Client: My target is an RNA-binding protein from Eubacteriales, possibly just one domain of it. Its sequence is MCESNAYLKDGDNEVMLMESVDTIEPYENGLKLMDSFGKQMFIKAKIKNMTLLNHRIILEKLPLDNL

My starting binder is a nanobody, numbered sequentially along the chain: QVQLVESGGGLVQAGGSLRLSCAASGRTSSIYQVGWFRQAPGKEREIVGAIRWRSGRTYYADSVRGRVTISRDYAQNTVYLQMNSLKPEDTAVYYCAAIVTRRLGPGQYEVLDVYWGQGTQVTVSS

Folding the sequences together gives this model.
């Protein structure tokens, strides 16, 4: 079973947000992430890409925060 | 608003050790996680590891596993990166970054922003 980690891209950098992501779903103008232990993170971001072989989910902040 | 300042960089001989500091100021109670990153000349910036601000839980990249330790002094609002058995390949500018959140409830966090320090140079000589 693949366990994927979510990272937030900030410029050229990828910052780890959540290990062992279970679900990602749209929520308002962004995403709601939940890990395998039930921890929830809400972020105004979109999925940029998923690299399945490396178990990475890359998120990118929405261009106009708070719109 | 969170400000981060790295310190402790310098020149060190291969096999040596060095401890970097990341001092946080401002709204430090909103910090969820502090990560350490490095960028060698001609390479992309890469994560070294991270520490959860309140719990102290740590994560380390495979490339440095076993040679680095991240810790924090919660009272001093400072995160440390202890590096041992240094190699010339560890030569880079080292940065810290803070993920800032708002806690909505038990286990529920809203990500607000990421703040970066300006970096500190580490040079490992043969």
């Amino acid at each position: 079973m693949c366990e994927s980690n979510a990272y937030l891209k900030d410029g050229d950098n990828e910052v780890m947000l959540m290990e062992s992501v279970d679900t990602i779903e749209p929520y308002e103008n962004g995403l709601k992430l939940m890990d395998s232990f039930g921890k929830q993170m809400f972020i105004k971001a979109k999925i940029k890409n998923m690299t399945l072989l490396n178990h990475r989910i890359i998120l990118e902040k929405l261009p106009l925060d708070n719109l | 608003q969170v400000q981060l300042v790295e310190s402790g960089g310098g020149l060190v001989q291969a096999g040596g050790s060095l401890r970097l500091s990341c001092a946080a100021s401002g709204r430090t109670s909103s910090i969820y996680q502090v990560g350490w990153f490095r960028q060698a000349p001609g390479k992309e910036r890469e994560i070294v590891g991270a520490i959860r601000w309140r719990s102290g839980r740590t994560y380390y990249a495979d490339s440095v596993r076993g040679r680095v330790t991240i810790s924090r002094d919660y009272a001093q609002n400072t995160v440390y990166l202890q590096m041992n058995s240094l190699k010339p390949e560890d030569t880079a500018v080292y940065y810290c970054a803070a993920i800032v959140t708002r806690r909505l409830g038990p286990g529920q966090y809203e990500v607000l922003d990421v703040y970066w320090g300006q970096g500190t140079q580490v040079t490992v000589s043969s």

Where is the site?

Consultant: It lies mainly on the target's strands, around Asn13 to Leu17 and Lys39 to Ile43, with Glu19 in a loop. The nanobody's CDR3 pairs backbone to backbone with target Gln40 and Phe42. All structures and binding effects here are computed, with no experimental measurement behind them. Each mutant is compared with the reference, the best design so far.

Client: Is Tyr32Asn, in CDR1, affinity-enhancing, affinity-reducing or neutral?

Consultant: Neutral, by prediction. Asparagine keeps the hydrogen bond to target Lys39 but gives up the ring's contact with Met41. Binder Arg52 gains a salt bridge to target Asp35, which may compensate.

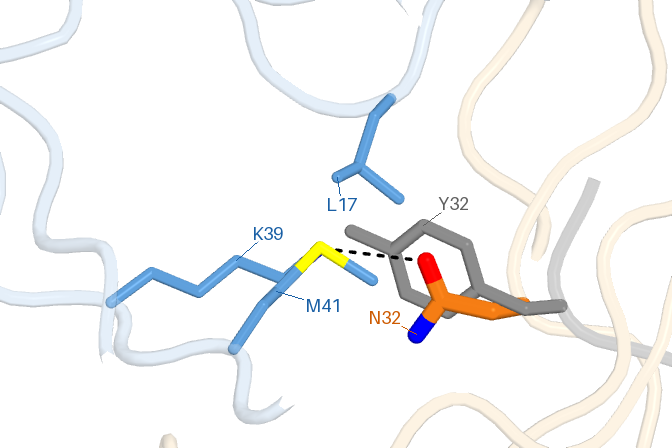
Tyr32Asn, old side chain gray and new orange, with target Leu17, Lys39 and Met41 in blue. Only one of the repeated predictions is pictured each time, with dashes for its possible hydrogen bonds; a bond that most other predictions lack is treated as absent in the text.

Client: Does Tyr59Gln, in CDR2, hold onto the target as well as before?

Consultant: Just as well, in the model. Glutamine still lies against target Met16 and also reaches Glu19, so an aromatic ring seems dispensable here.

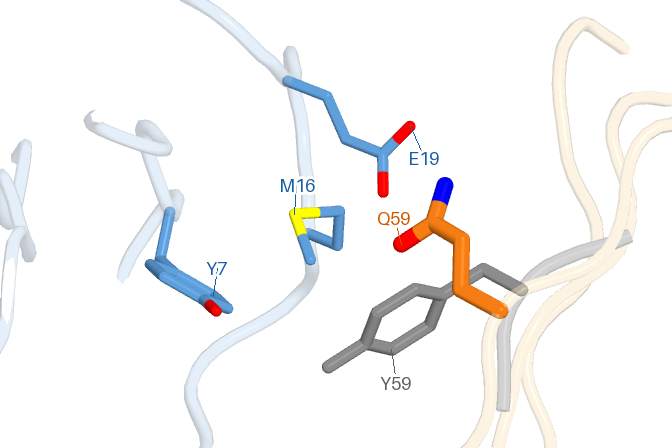
Tyr59Gln beside target Tyr7, Met16 and Glu19.

Client: Suppose Val111Phe goes into CDR3. What happens to binding?

Consultant: It is predicted to improve. Valine's side chain meets only target Ile43. Phenylalanine keeps that contact and the backbone bond to Phe42, while extending to Leu8, Leu17 and Lys61. The ring probably covers a largely hydrophobic patch that valine is too short to span. This mutant becomes the reference.

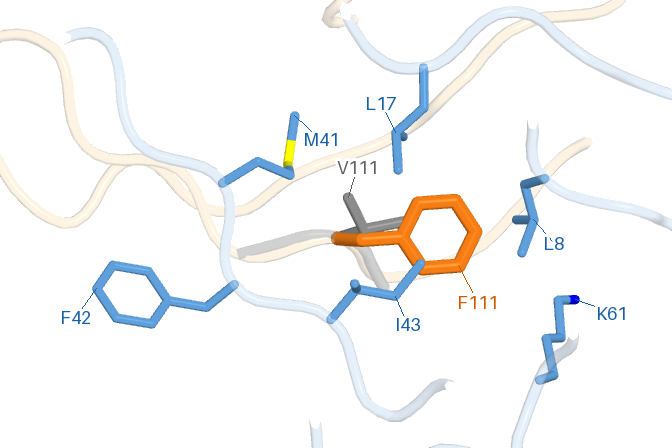
Val111Phe among target Leu8, Leu17, Met41, Phe42, Ile43 and Lys61.

Client: How would you classify Gln108Gly, also in CDR3?

Consultant: Affinity-reducing, as computed. Glutamine rests against target Gln40 and hydrogen-bonds to it, whereas glycine hardly reaches it. Glycine may also loosen a stretch that has to pair with the target's strand.

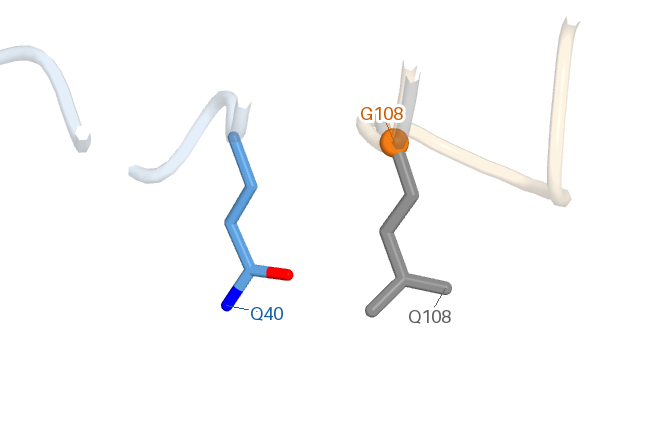
Gln108Gly next to target Gln40.

Client: With Phe111Ile and Val114Arg together in CDR3, is the hold as good?

Consultant: No, the predicted hold is weaker. Isoleucine touches target Met41 and Ile43 but loses Leu8, Leu17 and Lys61. Arginine forms a salt bridge with target Asp10, which valine only grazes. Losing the ring is a plausible cause, though the pair doesn't separate the two effects.

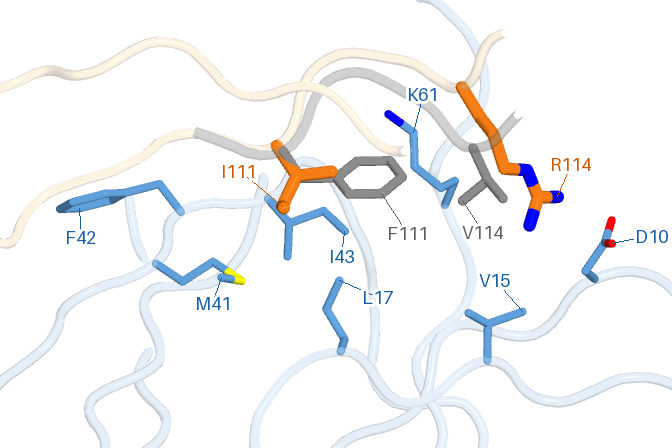
Phe111Ile and Val114Arg with target Asp10, Val15, Leu17, Met41, Phe42, Ile43 and Lys61.

Client: What would Arg57Lys do in CDR2?

Consultant: The prediction is little change at all. Lysine preserves arginine's salt bridge with target Glu19, suggesting that either positive side chain serves. The reference keeps arginine.

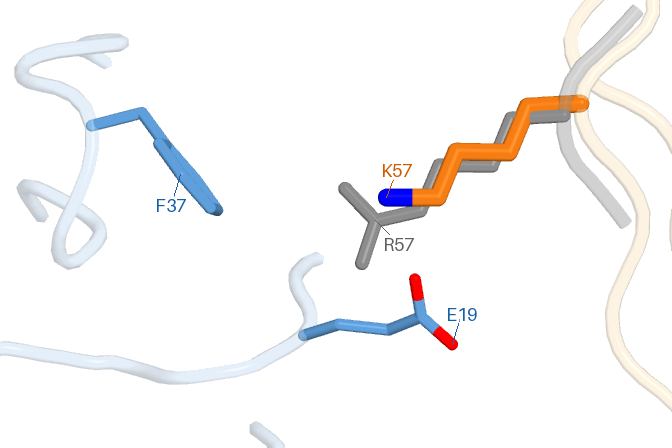
Arg57Lys near target Glu19 and Phe37.

Client: Which class does Tyr32Trp fall into when combined with Ser55Tyr, in CDR2?

Consultant: The pair is predicted to enhance affinity. Tryptophan retains tyrosine's contact with target Met41, adds Met18 and hydrogen-bonds to the backbone of Leu17. Binder Tyr55 leans on target Lys39, where serine has no lasting contact. Both rings plausibly bury more surface, but neither can take the credit alone. Both join the reference.

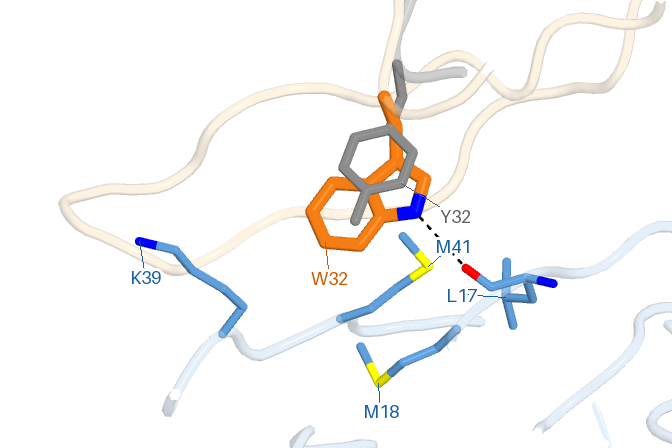
Tyr32Trp with target Leu17, Met18, Lys39 and Met41.

Client: Does the binder keep its grip with Ile99Leu, in CDR3?

Consultant: It is expected to hold less well. Isoleucine touches both Val15 and Leu17 of the target, while leucine keeps only Leu17. The two side chains are the same size and similarly hydrophobic, so the position of the branch probably matters.

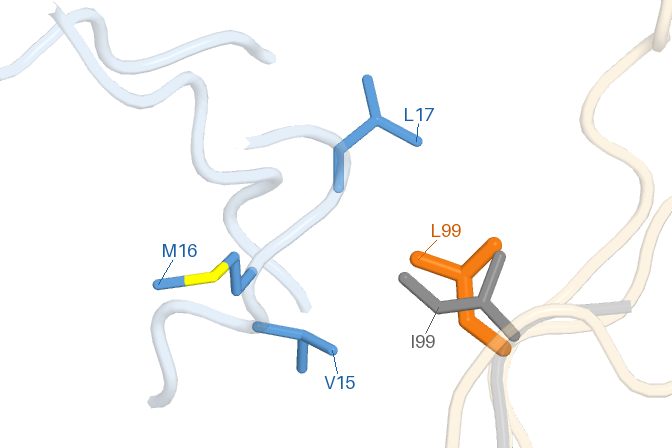
Ile99Leu beside target Val15, Met16 and Leu17.

Client: Suppose CDR3 carries Gly107Ser. What follows?

Consultant: Probably little change in modelled binding. The backbone hydrogen bond to target Gln40 survives, and serine adds a contact with Lys39. There appears to be room for a small side chain but no clear reward, so glycine stays.

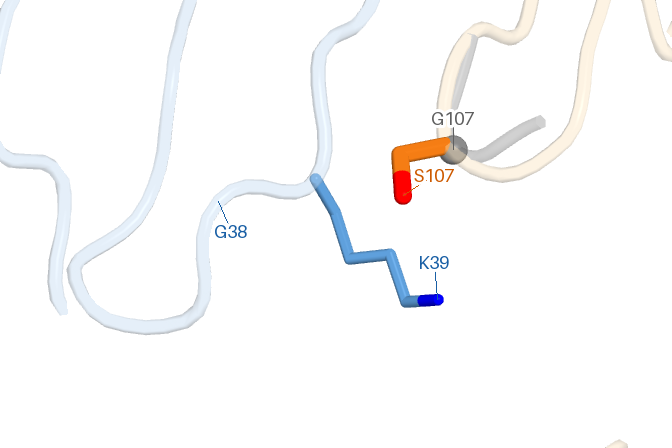
Gly107Ser near target Gly38 and Lys39.

Client: Is Thr101Glu, in CDR3, enhancing, reducing or neutral?

Consultant: It reduces predicted affinity. Threonine only brushes target Met41, and glutamate makes a salt bridge with Lys39. However, binder Tyr55 loses Lys39 and binder Trp32 loses Met18. The new charge pair may not repay that disruption and the cost of shedding water.

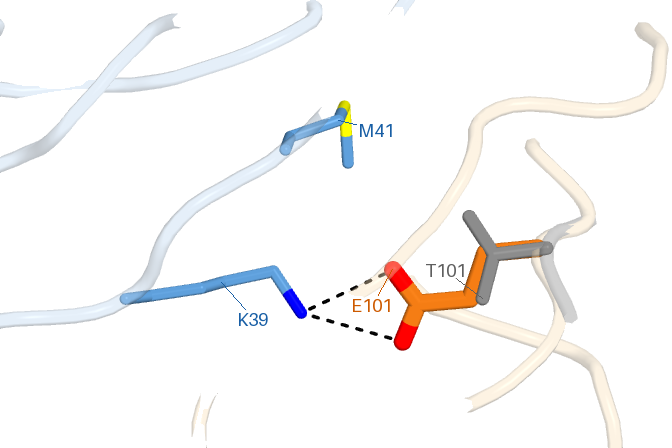
Thr101Glu with target Lys39 and Met41.

Client: Does a mutant with Gly107Asn and Phe111Val hold on as well?

Consultant: No, its computed hold is far weaker. Both positions keep their backbone bonds, to target Gln40 and Phe42 respectively, but valine loses the ring's contacts with Leu8 and Leu17. That fits the earlier benefit of phenylalanine, although asparagine may contribute to the drop.

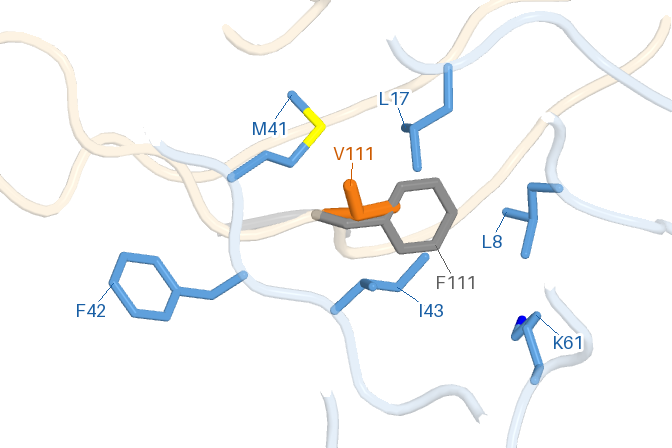
Phe111Val among target Leu8, Leu17, Met41, Phe42, Ile43 and Lys61.

Client: What happens if Arg52Glu is introduced into CDR2?

Consultant: Binding likely improves, the model says. Arginine bridges to target Glu19 and Asp35. Glutamate gives up both bridges and sits near the like charge of Asp35, but pairs with Lys39. Binder Trp32 also gains contact with that lysine, and binder Gln33 and Ala50 settle against target Met16. Unlike the glutamate at 101, this one engages Lys39 without displacing binder Tyr55, which may explain the difference. The reference now includes it.

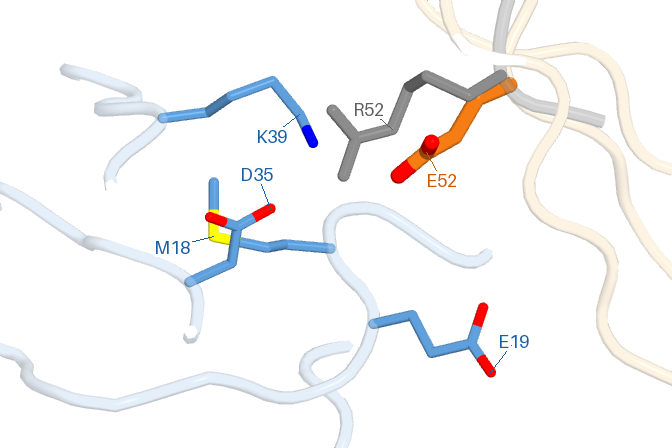
Arg52Glu with target Met18, Glu19, Asp35 and Lys39.

Client: How does Gln33Tyr, in CDR1, classify?

Consultant: As affinity-reducing in the prediction. Glutamine touches target Met16; tyrosine adds Leu17 and Glu19, with hydrogen bonds to the latter. Yet binder Trp32 loses target Met18, and binder Arg57 loses its bond to the Glu19 backbone. The ring may be making its contacts at its neighbors' expense.

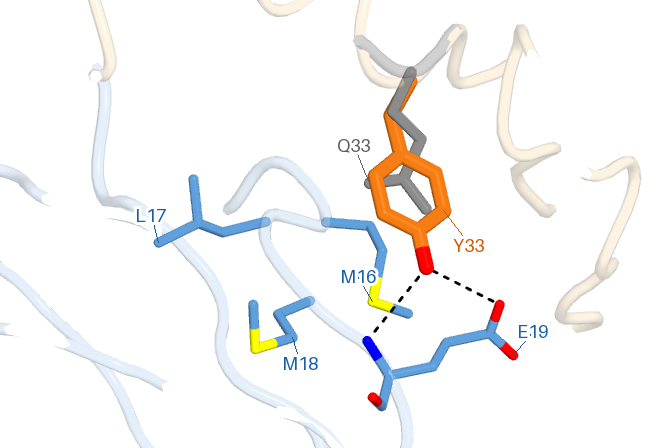
Gln33Tyr along target Met16, Leu17, Met18 and Glu19.

Client: Is the target held as firmly with Tyr59Arg?

Consultant: No, it is predicted to be held far less well. Tyrosine here touches target Met16 and hydrogen-bonds to Tyr7. Arginine drops that bond but keeps Met16, reaches Asn5 and forms salt bridges with Glu3 and Glu19, while binder Arg57 loses some contact with Glu19. Since uncharged glutamine is tolerated in the starting design, competition between the arginines is a possibility, but the contacts don't explain so large a loss.

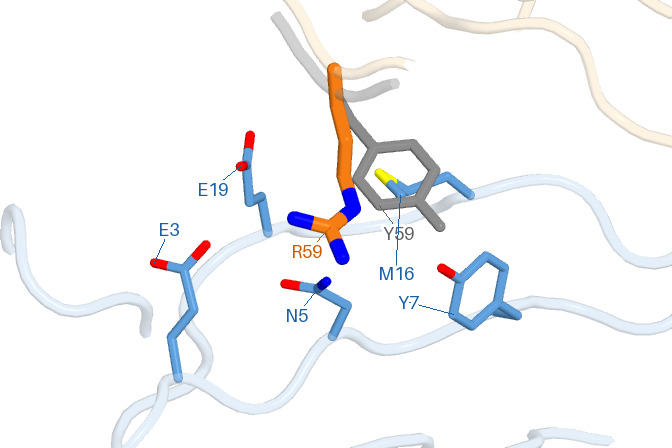
Tyr59Arg with target Glu3, Asn5, Tyr7, Met16 and Glu19.

Client: Suppose the substitution is Val114Trp. How does binding respond?

Consultant: It would probably weaken, by the calculations. Tryptophan trades valine's contact with target Asp10 for Leu8 and Val15, while framework Arg45 rearranges around target Asn13. The arginine-containing mutant also fares worse, so bulk may be unwelcome here, though that case involves a second substitution.

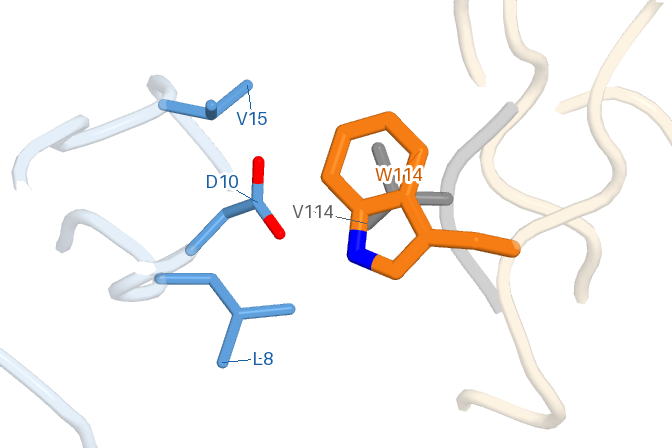
Val114Trp near target Leu8, Asp10 and Val15.

Client: How would you classify Tyr55Thr together with Phe111Val?

Consultant: Strongly affinity-reducing, as predicted. Threonine scarcely reaches target Lys39, against which tyrosine rests. Valine keeps the Phe42 backbone bond and touches Met41 and Ile43, but loses Leu8 and Lys61. Two aromatic contacts shrink at once, and their shares of the loss can't be separated.

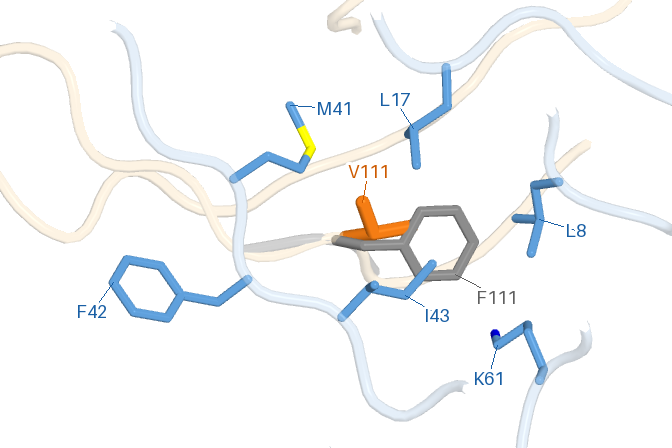
Phe111Val with target Leu8, Leu17, Met41, Phe42, Ile43 and Lys61.

Client: Which design is best overall?

Consultant: The one carrying Tyr32Trp, Arg52Glu, Ser55Tyr and Val111Phe. Its predicted binding is far better than the starting nanobody's, and its interface is modelled with confidence. Its sequence is QVQLVESGGGLVQAGGSLRLSCAASGRTSSIWQVGWFRQAPGKEREIVGAIEWRYGRTYYADSVRGRVTISRDYAQNTVYLQMNSLKPEDTAVYYCAAIVTRRLGPGQYEFLDVYWGQGTQVTVSS

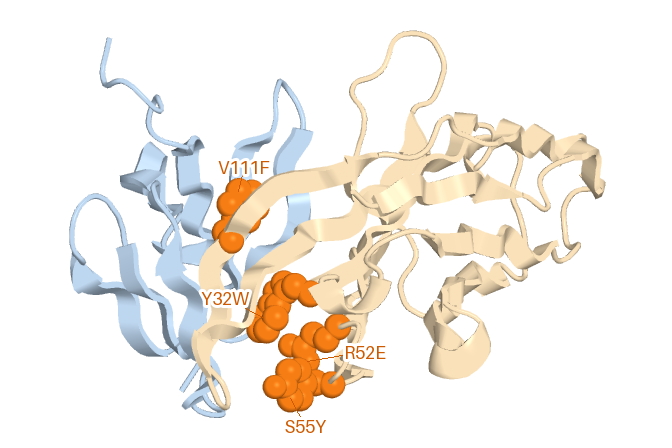
The whole final complex, target pale blue and binder pale orange, with side chains that differ from the start as orange spheres.

Client: So what does this target want from a binder?

Consultant: The predictions favor a CDR3 whose backbone, at 107, 109 and 111, pairs with target Gln40 and Phe42, supported by well-fitted side chains. These are phenylalanine at 111 over target Leu8 and Ile43, isoleucine at 99 against Val15 and Leu17, and glutamine at 108 against Gln40. Around target Lys39, they favor glutamate at binder position 52, with tryptophan at 32 and tyrosine at 55 as a pair. Binder position 57 suits a positive side chain facing target Glu19, while 59 accepts tyrosine or glutamine and 107 glycine or serine.

They argue against shrinking binder residues 108 or 111, using leucine at 99, adding bulk at 33 or 114, and placing arginine at 59 or glutamate at 101. An extra salt bridge or ring contact is no guarantee of better predicted binding, particularly when neighboring residues lose their own contacts to make room.